The surface this binder covers is mostly helical and rich in acidic side chains, with an isoleucine and a tyrosine among them and histidines on a neighbouring loop. It belongs to a SUF system NifU family Fe-S cluster assembly protein from a Candidatus Woesearchaeota archaeon.

Target sequence: MKTETIKESIDPNQIGEGPLTEEQQIYKENILDHYRNPHHKGTLSNATFTHTEHNPLCGDVITMHLMIKNNQITDVKFDGHGCTISQASASMLTDKLQEMTLDKIKKITRDEIMEMIGVPLGPVRSRCALLALRTVIKGLENLQ

Starting minibinder, 63 residues: DEAEFLDDITPEERAALLAFMNRHFRKQFGEPPPGPATADLRAFPPEVLRLGRLYLRYRRRRQ

Backbone model:
């Protein structure tokens, strides 16, 4: 495996802002792993809800499928397309949501998503990172 | 098996993994892991174990 160059040209798919610490390199590898080998990517035909959100700045599209029983997640899938950050964040979020109650999901903060990502992001990439969570939250609001 | 990589680690690697995985857990969840997770690497959730495996791989490559 090759170490990436720290300061290259601006790239829409670049992972992390500026030089990464040793620990942040591990989080970068985790992002790449989720992007290349996404967890729970697909659809659920019998989902309790299916909801789609777009990030017009990057052209990212995330669809979340959630199966909910007794106010608790029993299955989750994501689908869509977009940059490395949006896809990896969706993949990580599907792991995080497993067996979580709806009350707990509604309390997931922006800071928790940014800690899940683990590398510093600028404003544009932060929106990519938050797209999957926004999709889940908006979908839950539609169930009202 | 997400914990299988732990079968073949040195005492120094175990200490480094424990420190890293506790730091990650605190970052992601805002609190320390309950009970044995602070002392028992196998008790961490699967997503934390996956990150620990990547950490170990990264450290071994640098040696």
């Amino acid at each position: 495996m090759k170490t990436e160059t720290i300061k290259e040209s601006i790239d829409p798919n670049q992972i992390g802002e500026g030089p990464l610490t040793e620990e942040q390199q591990i989080y970068k590898e985790n992002i790449l792993d989720h992007y290349r080998n996404p967890h729970h990517k697909g659809t659920l035909s019998n989902a309790t809800f299916t909801h789609t959100e777009h990030n017009p700045l990057c052209g990212d599209v995330i669809t979340m499928h959630l199966m909910i029983k007794n106010n608790q997640i029993t299955d989750v899938k994501f689908d869509g397309h977009g940059c490395t950050i949006s896809q990896a964040s969706a993949s990580m979020l599907t792991d995080k949501l497993q067996e979580m109650t709806l009350d707990k999901i509604k309390k997931i903060t922006r800071d928790e998503i940014m800690e899940m990502i683990g590398v510093p992001l600028g404003p544009v990439r932060s929106r990519c990172a938050l797209l999957a969570l926004r999709t889940v939250i908006k979908g839950l609001e539609n169930l009202q | 098996d997400e914990a299988e990589f732990l079968d073949d680690i040195t005492p120094e690697e175990r200490a480094a993994l424990l420190a890293f995985m506790n730091r990650h857990f605190r970052k992601q969840f805002g609190e320390p892991p309950p009970g044995p997770a602070t002392a028992d690497l196998r008790a961490f959730p699967p997503e934390v174990l996956r990150l620990g495996r990547l950490y170990l791989r990264y450290r071994r490559r640098r040696q």

On the binder's first helix, F20 rests against target E23 and I26, R23 and K27 form salt bridges with target E23, and H24 hydrogen-bonds to target Y27. On its second helix, L51, Y55 and Y58 gather around target I26, L54 touches target N30, and R50 and R62 pair with target D95 and E22, respectively.

All structures and outcomes here are computed, and none has been confirmed by experiment. Swaps always name binder residues. Each set is made on the best design so far and carried forward only if it improves on it.

How does the K27Y/Y55V design compare with the starting binder in affinity?

Prediction: It falls short. The swaps remove a lysine that pairs with target E23 and shrink an aromatic side chain lying against target I26. Either loss could matter, but the design cannot be placed reliably on the target, so its new contacts are unknown.

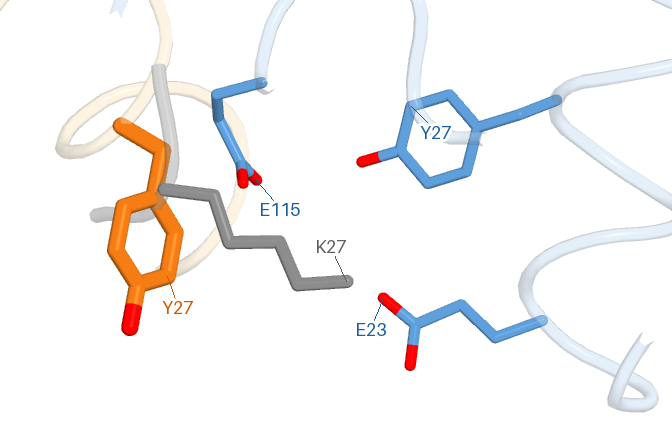
K27Y is shown with the old side chain in gray, the new one in orange, and target E23, Y27 and E115 in blue. These views use one predicted model apiece and draw its polar contacts as dashes; the description keeps to bonds found in a majority of the models.

Could Y55F/R62E cost the binder some of its grip?

Prediction: No, the modelled grip stays about as before. F55 still lies against target I26, suggesting that the tyrosine hydroxyl is dispensable. E62 gives up the salt bridge to target E22, and binder L51 slips off target I26, with little net effect. Neither swap is kept.

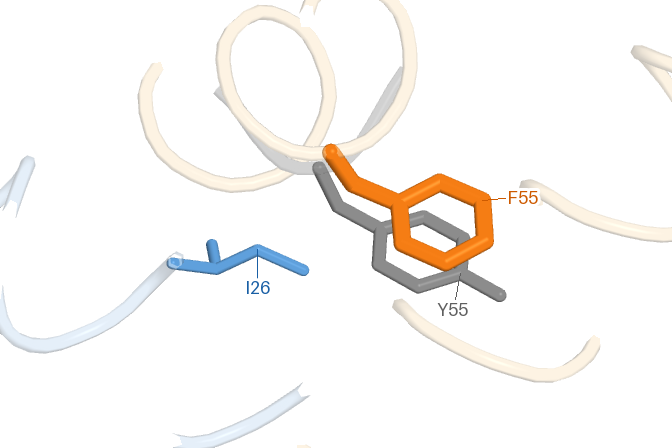
Y55F is shown with target I26.

Does R50T/L51D make the binder stick better?

Prediction: No, computed binding gets worse. Before the swaps, R50 reaches target H39 and D95, while L51 nestles among target I26, Y27 and N30. No dependable arrangement emerges afterwards. Burying aspartate's charge is plausibly costly, though the arginine is lost at the same time.

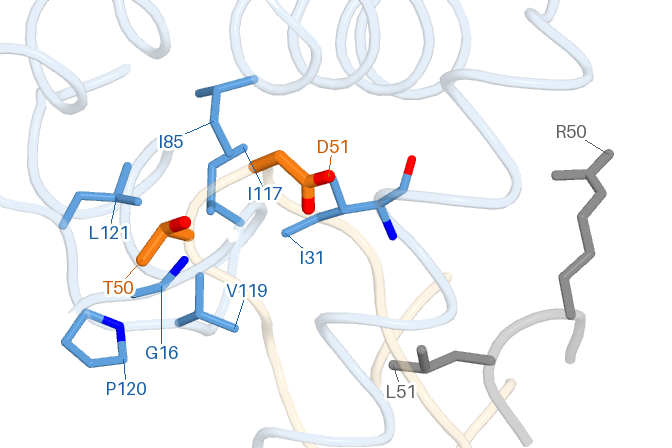
R50T/L51D is laid onto the earlier design's pose, with target residues including I31, I85, I117 and V119.

Is R23L/K27S something I'd regret ordering?

Prediction: Probably; binding is expected to weaken. Both original side chains form salt bridges with target E23, which neither leucine nor serine can do. The new placement is uncertain, but leaving that acid without its positive partners is a likely cause.

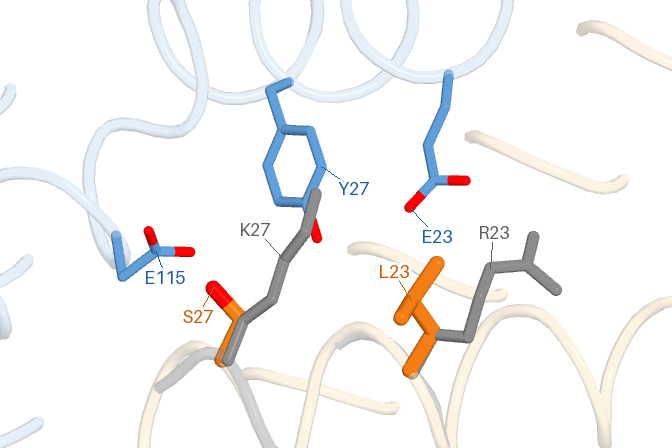
R23L/K27S is overlaid on the earlier pose, with target E23, Y27 and E115.

How does K27F/R61Q measure up against the best design so far?

Prediction: Its modelled affinity is lower. K27 pairs with target E23 and touches target E115, whereas R61 has no steady partner. That casts suspicion on putting a nonpolar ring between acids, although the swaps are not separated and the new contacts are unresolved.

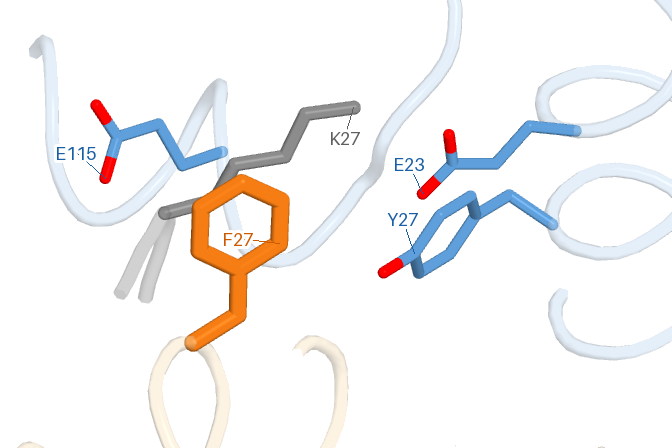
K27F is shown with target E23, Y27 and E115.

Could H24W/Y58V/R61T loosen the binder's hold?

Prediction: Yes, the computed hold loosens. Tryptophan may be too bulky where H24 hydrogen-bonds to target Y27, and valine may be too short to cover target E22, Q25 and I26 as Y58 does. R61 has no lasting contact to lose. Without a trustworthy structure, these remain possibilities.

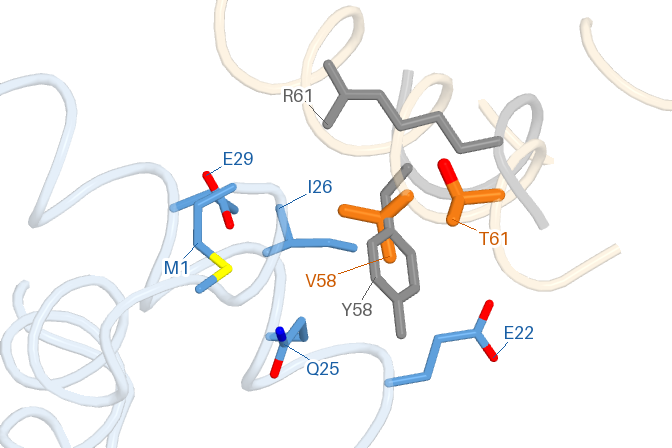
Y58V/R61T is shown with target E22, Q25, I26 and E29.

In your view, does L51Y/R61V improve binding?

Prediction: No, predicted binding worsens. As R61 makes no steady contact, the likelier problem is fitting a large ring into leucine's place among target I26, Y27 and N30. The design finds no clear seat on the target, so crowding is only an inference.

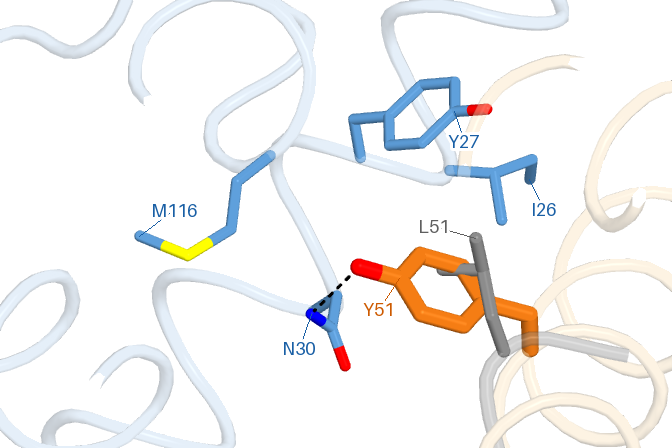
L51Y is shown with target I26, Y27, N30 and M116.

Would I regret ordering R50S/R57Q/Y58M, binding-wise?

Prediction: Not really; expected binding is about unchanged. S50 loses arginine's contacts with target H39 and D95, and position 57 stays unengaged. The flexible M58 keeps target Q25 and I26 while trading target E22 for E29. Elsewhere, binder Q28 gains a hydrogen bond to the backbone of target E115, and binder L51 leaves target I26. Gains and losses may cancel, and the starting binder remains the best design so far.

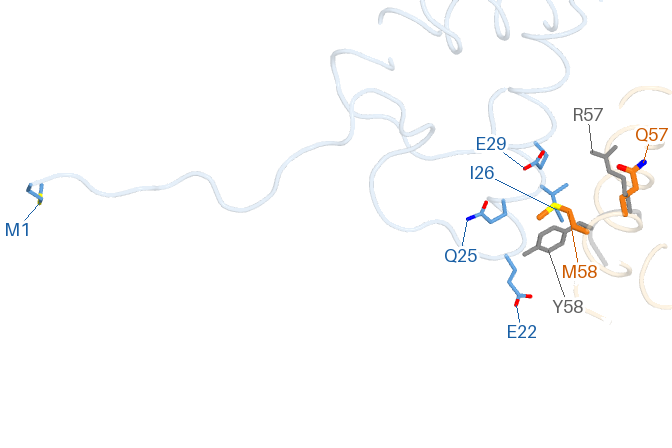
R57Q/Y58M is shown with target E22, Q25, I26 and E29.

Where does F20M/K27F/L51Q stand in affinity next to the starting binder?

Prediction: It comes in below. The swaps remove the ring lying on target E23 and I26, take a positive charge away from target E23, and put a polar amide in leucine's nonpolar seat. The resulting complex is too uncertain to show which matters most.

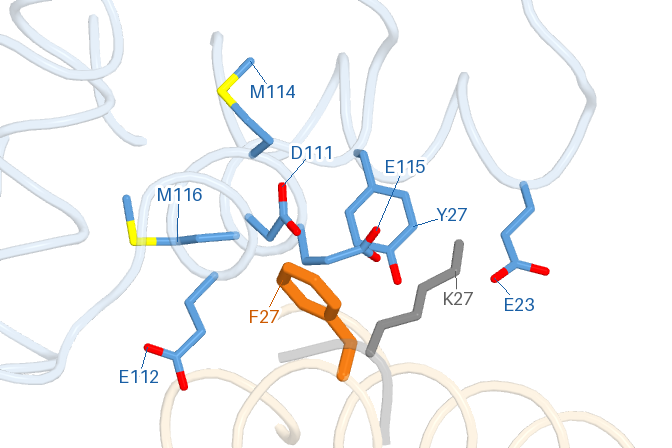
K27F is laid onto the earlier pose, with target residues including E23, Y27 and E115.

Could H24Q/K27R/Y55F cost the binder some grip?

Prediction: No, the modelled grip tightens greatly. Q24 keeps histidine's contacts with target Y27 and adds a hydrogen bond to target E23. R27 shifts its salt bridge from target E23 to E115 and lies against target Y27, which also gains a hydrogen bond from binder Q28. F55 stays on target I26, though binder L51 loses touch with it.

Glutamine's amide and arginine's broad, flat charged group can each engage several neighbours, so a richer polar network may explain the gain. No single swap can claim it, and all three are carried forward.

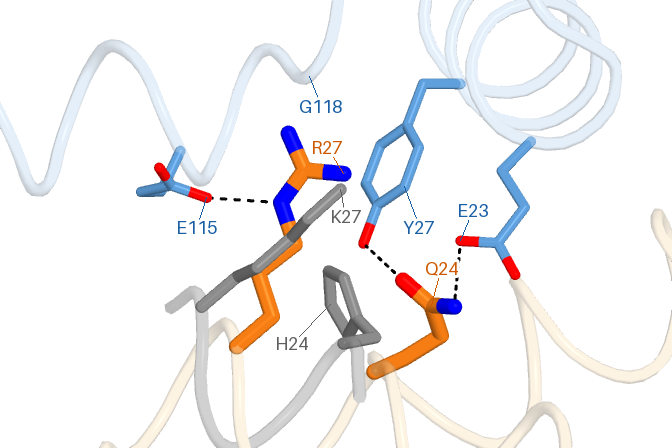
H24Q/K27R is shown with target E23, Y27, E115 and G118.

Does Q28L/V48I make this new binder stick better?

Prediction: Yes, computed binding improves. L28 gives up glutamine's hydrogen bond to target Y27 and settles against target E115, while binder R27 gains hydrogen bonds to target Y27 and the backbone of target E115. Leucine may help position that arginine. Position 48 has no steady target contact before or after, so contacts cannot explain any part it plays. Both swaps are kept.

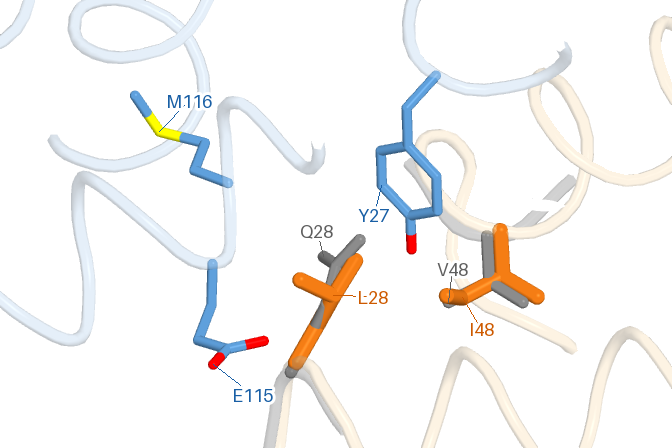
Q28L/V48I is shown with target Y27, E115 and M116.

Is L28P/L51E an order I'd regret?

Prediction: Probably; expected binding gets far worse. Proline can disrupt the helix where L28 meets target E115, and glutamate brings a charge to where L51 lies against target Y27 and N30. Both are plausible causes, with no reliable bound structure to distinguish them.

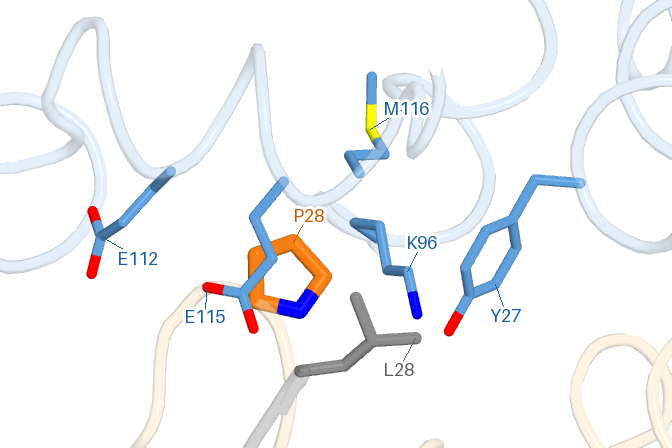
L28P is shown with target residues including Y27, E115 and M116.

How does F20L/L28M/L51I compare with the best design so far?

Prediction: Its affinity is computed to fall far short. All three positions stay hydrophobic, yet the binder no longer has a well-defined placement. Shape may therefore matter for F20 on target E23 and I26, L28 on target E115, or L51 on target Y27 and N30.

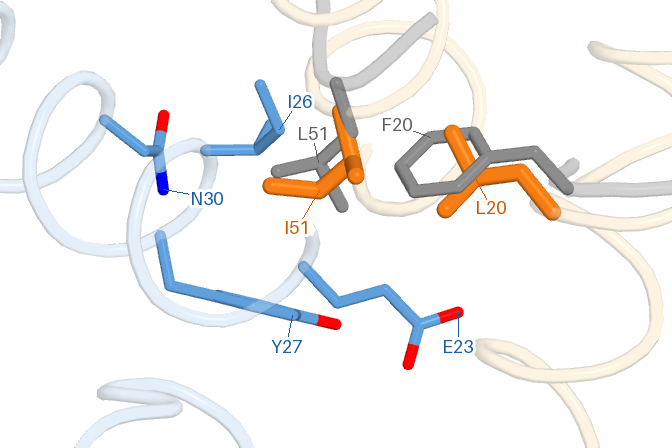
F20L/L51I is shown with target E23, I26, Y27 and N30.

Might F20Q/R23Q/R27I weaken the binder's grip?

Prediction: Yes, the modelled grip loosens sharply. The swaps take away the ring on target I26 and the arginines paired with target E23 and E115. Isoleucine's side chain also cannot supply R27's hydrogen bonds. The new contacts are unknown, but the first helix probably loses much of its fit to this acidic patch.

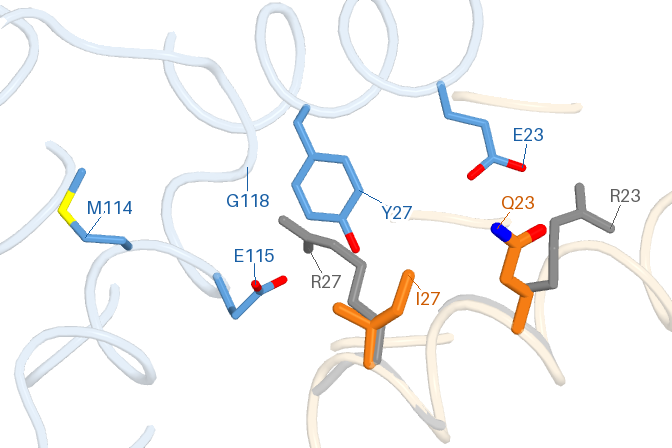
R23Q/R27I is overlaid on the earlier pose, with target residues including E23, Y27 and E115.

Would P46R/R50D/L54H help the binder stick?

Prediction: Yes, predicted binding improves. Where proline has no steady contact, R46 takes over R50's partners, forming a salt bridge with target D95 and both touching and hydrogen-bonding to target H39. H54 keeps leucine's contacts with target E29 and N30 and adds a hydrogen bond to target D33. Binder E47 also comes to rest against target D95.

D50 sits close to the like charge of target D95, so it may be a liability that the other swaps outweigh. All three are carried forward together.

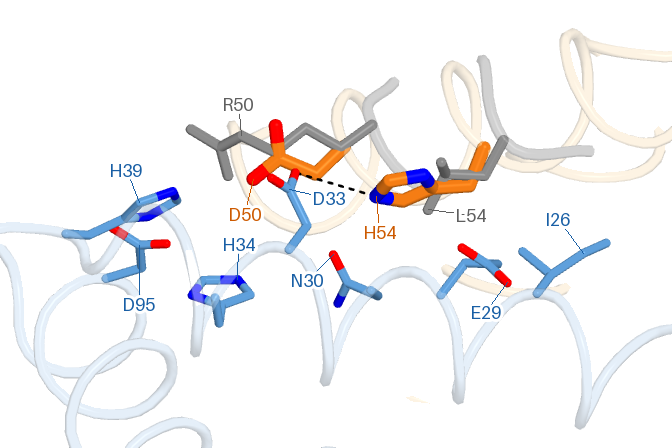
R50D/L54H is shown with target residues including E29, N30, D33, H39 and D95.

Would I be sorry to order R23Y/R27I/R57P?

Prediction: Probably; computed binding drops steeply. The salt bridges to target E23 and E115 again lose their arginines. R57 has no steady partner, but proline there may distort the second helix. No credible placement is available to separate these effects.

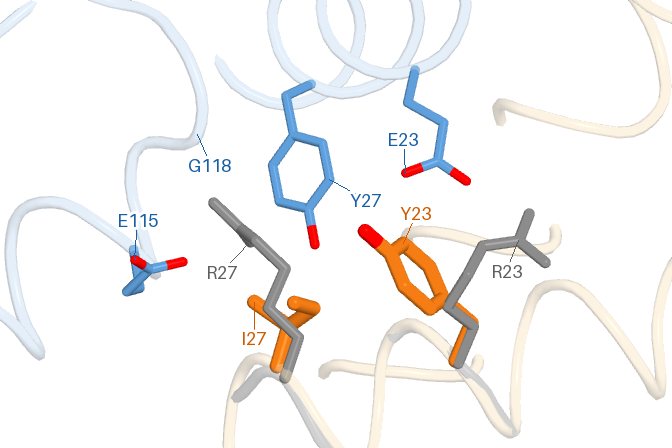
R23Y/R27I is laid onto the earlier pose, with target E23, Y27, E115 and G118.

How does R46P/H54R/Y58F compare in affinity with the best design so far?

Prediction: It falls far short. P46 loses arginine's contacts with target H39 and D95. Binder E47 also leaves target D95, and binder R53 loses its salt bridge to target D33. R54 now pairs with that aspartate and hydrogen-bonds to target N30, while F58 keeps tyrosine's contacts with target E22 and I26.

Earlier designs tolerate P46, but with arginine or serine at position 50. Here D50 faces target D95 with no R46 to offset the repulsion, which may explain much of the drop.

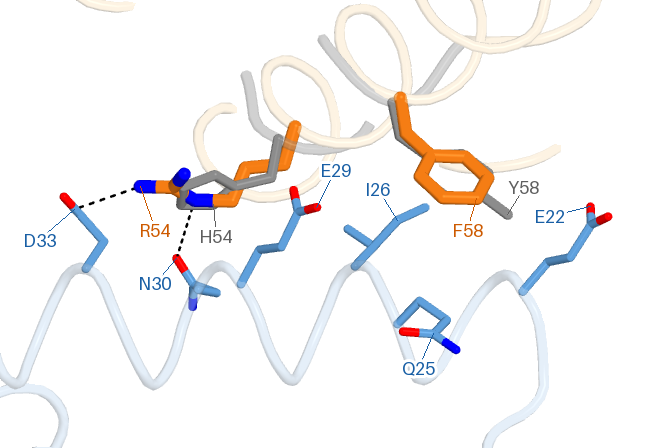
H54R/Y58F is shown with target residues including E22, I26, N30 and D33.

The best design overall carries H24Q/K27R/Q28L/P46R/V48I/R50D/L54H/Y55F. It is predicted to bind far better than the starting binder, and its interface is modelled with confidence.

Final sequence: DEAEFLDDITPEERAALLAFMNRQFRRLFGEPPPGPATADLRAFPREILDLGRHFLRYRRRRQ

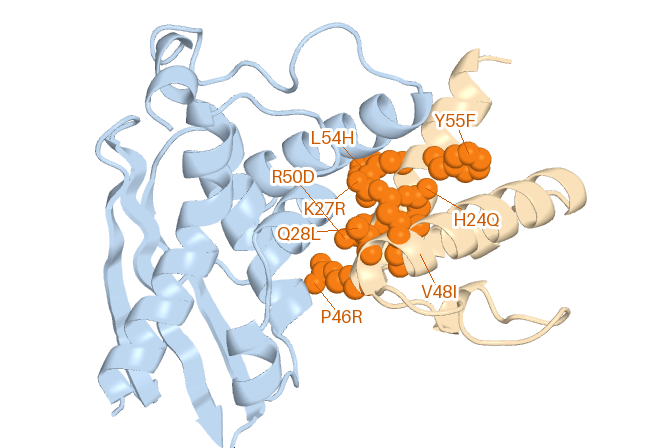
The whole final complex shows the target in pale blue and the binder in pale orange, with side chains that differ from the start as orange spheres.

The predictions favor a first helix that meets target E23, Y27 and E115 with positive charges and hydrogen bonds: arginines at binder positions 23 and 27 and glutamine at 24, flanked by phenylalanine at 20 and leucine at 28.

On the second helix, they favor leucine at 51 against target Y27 and N30, and an aromatic ring at 55 against target I26. Tyrosine at 58 also covers that isoleucine, though methionine appears tolerable. Histidine at 54 offers a hydrogen bond to target D33, and arginine at 46 reaches target H39 and D95. The salt bridge from binder R62 seems less important.

Designs fare worse in the predictions when they lose the positive charge at binder position 27, replace F20, R23 or L51, introduce proline within a helix, or leave D50 near target D95 without a neighbouring arginine. Because every design changes several residues at once, these preferences are best supported as combinations.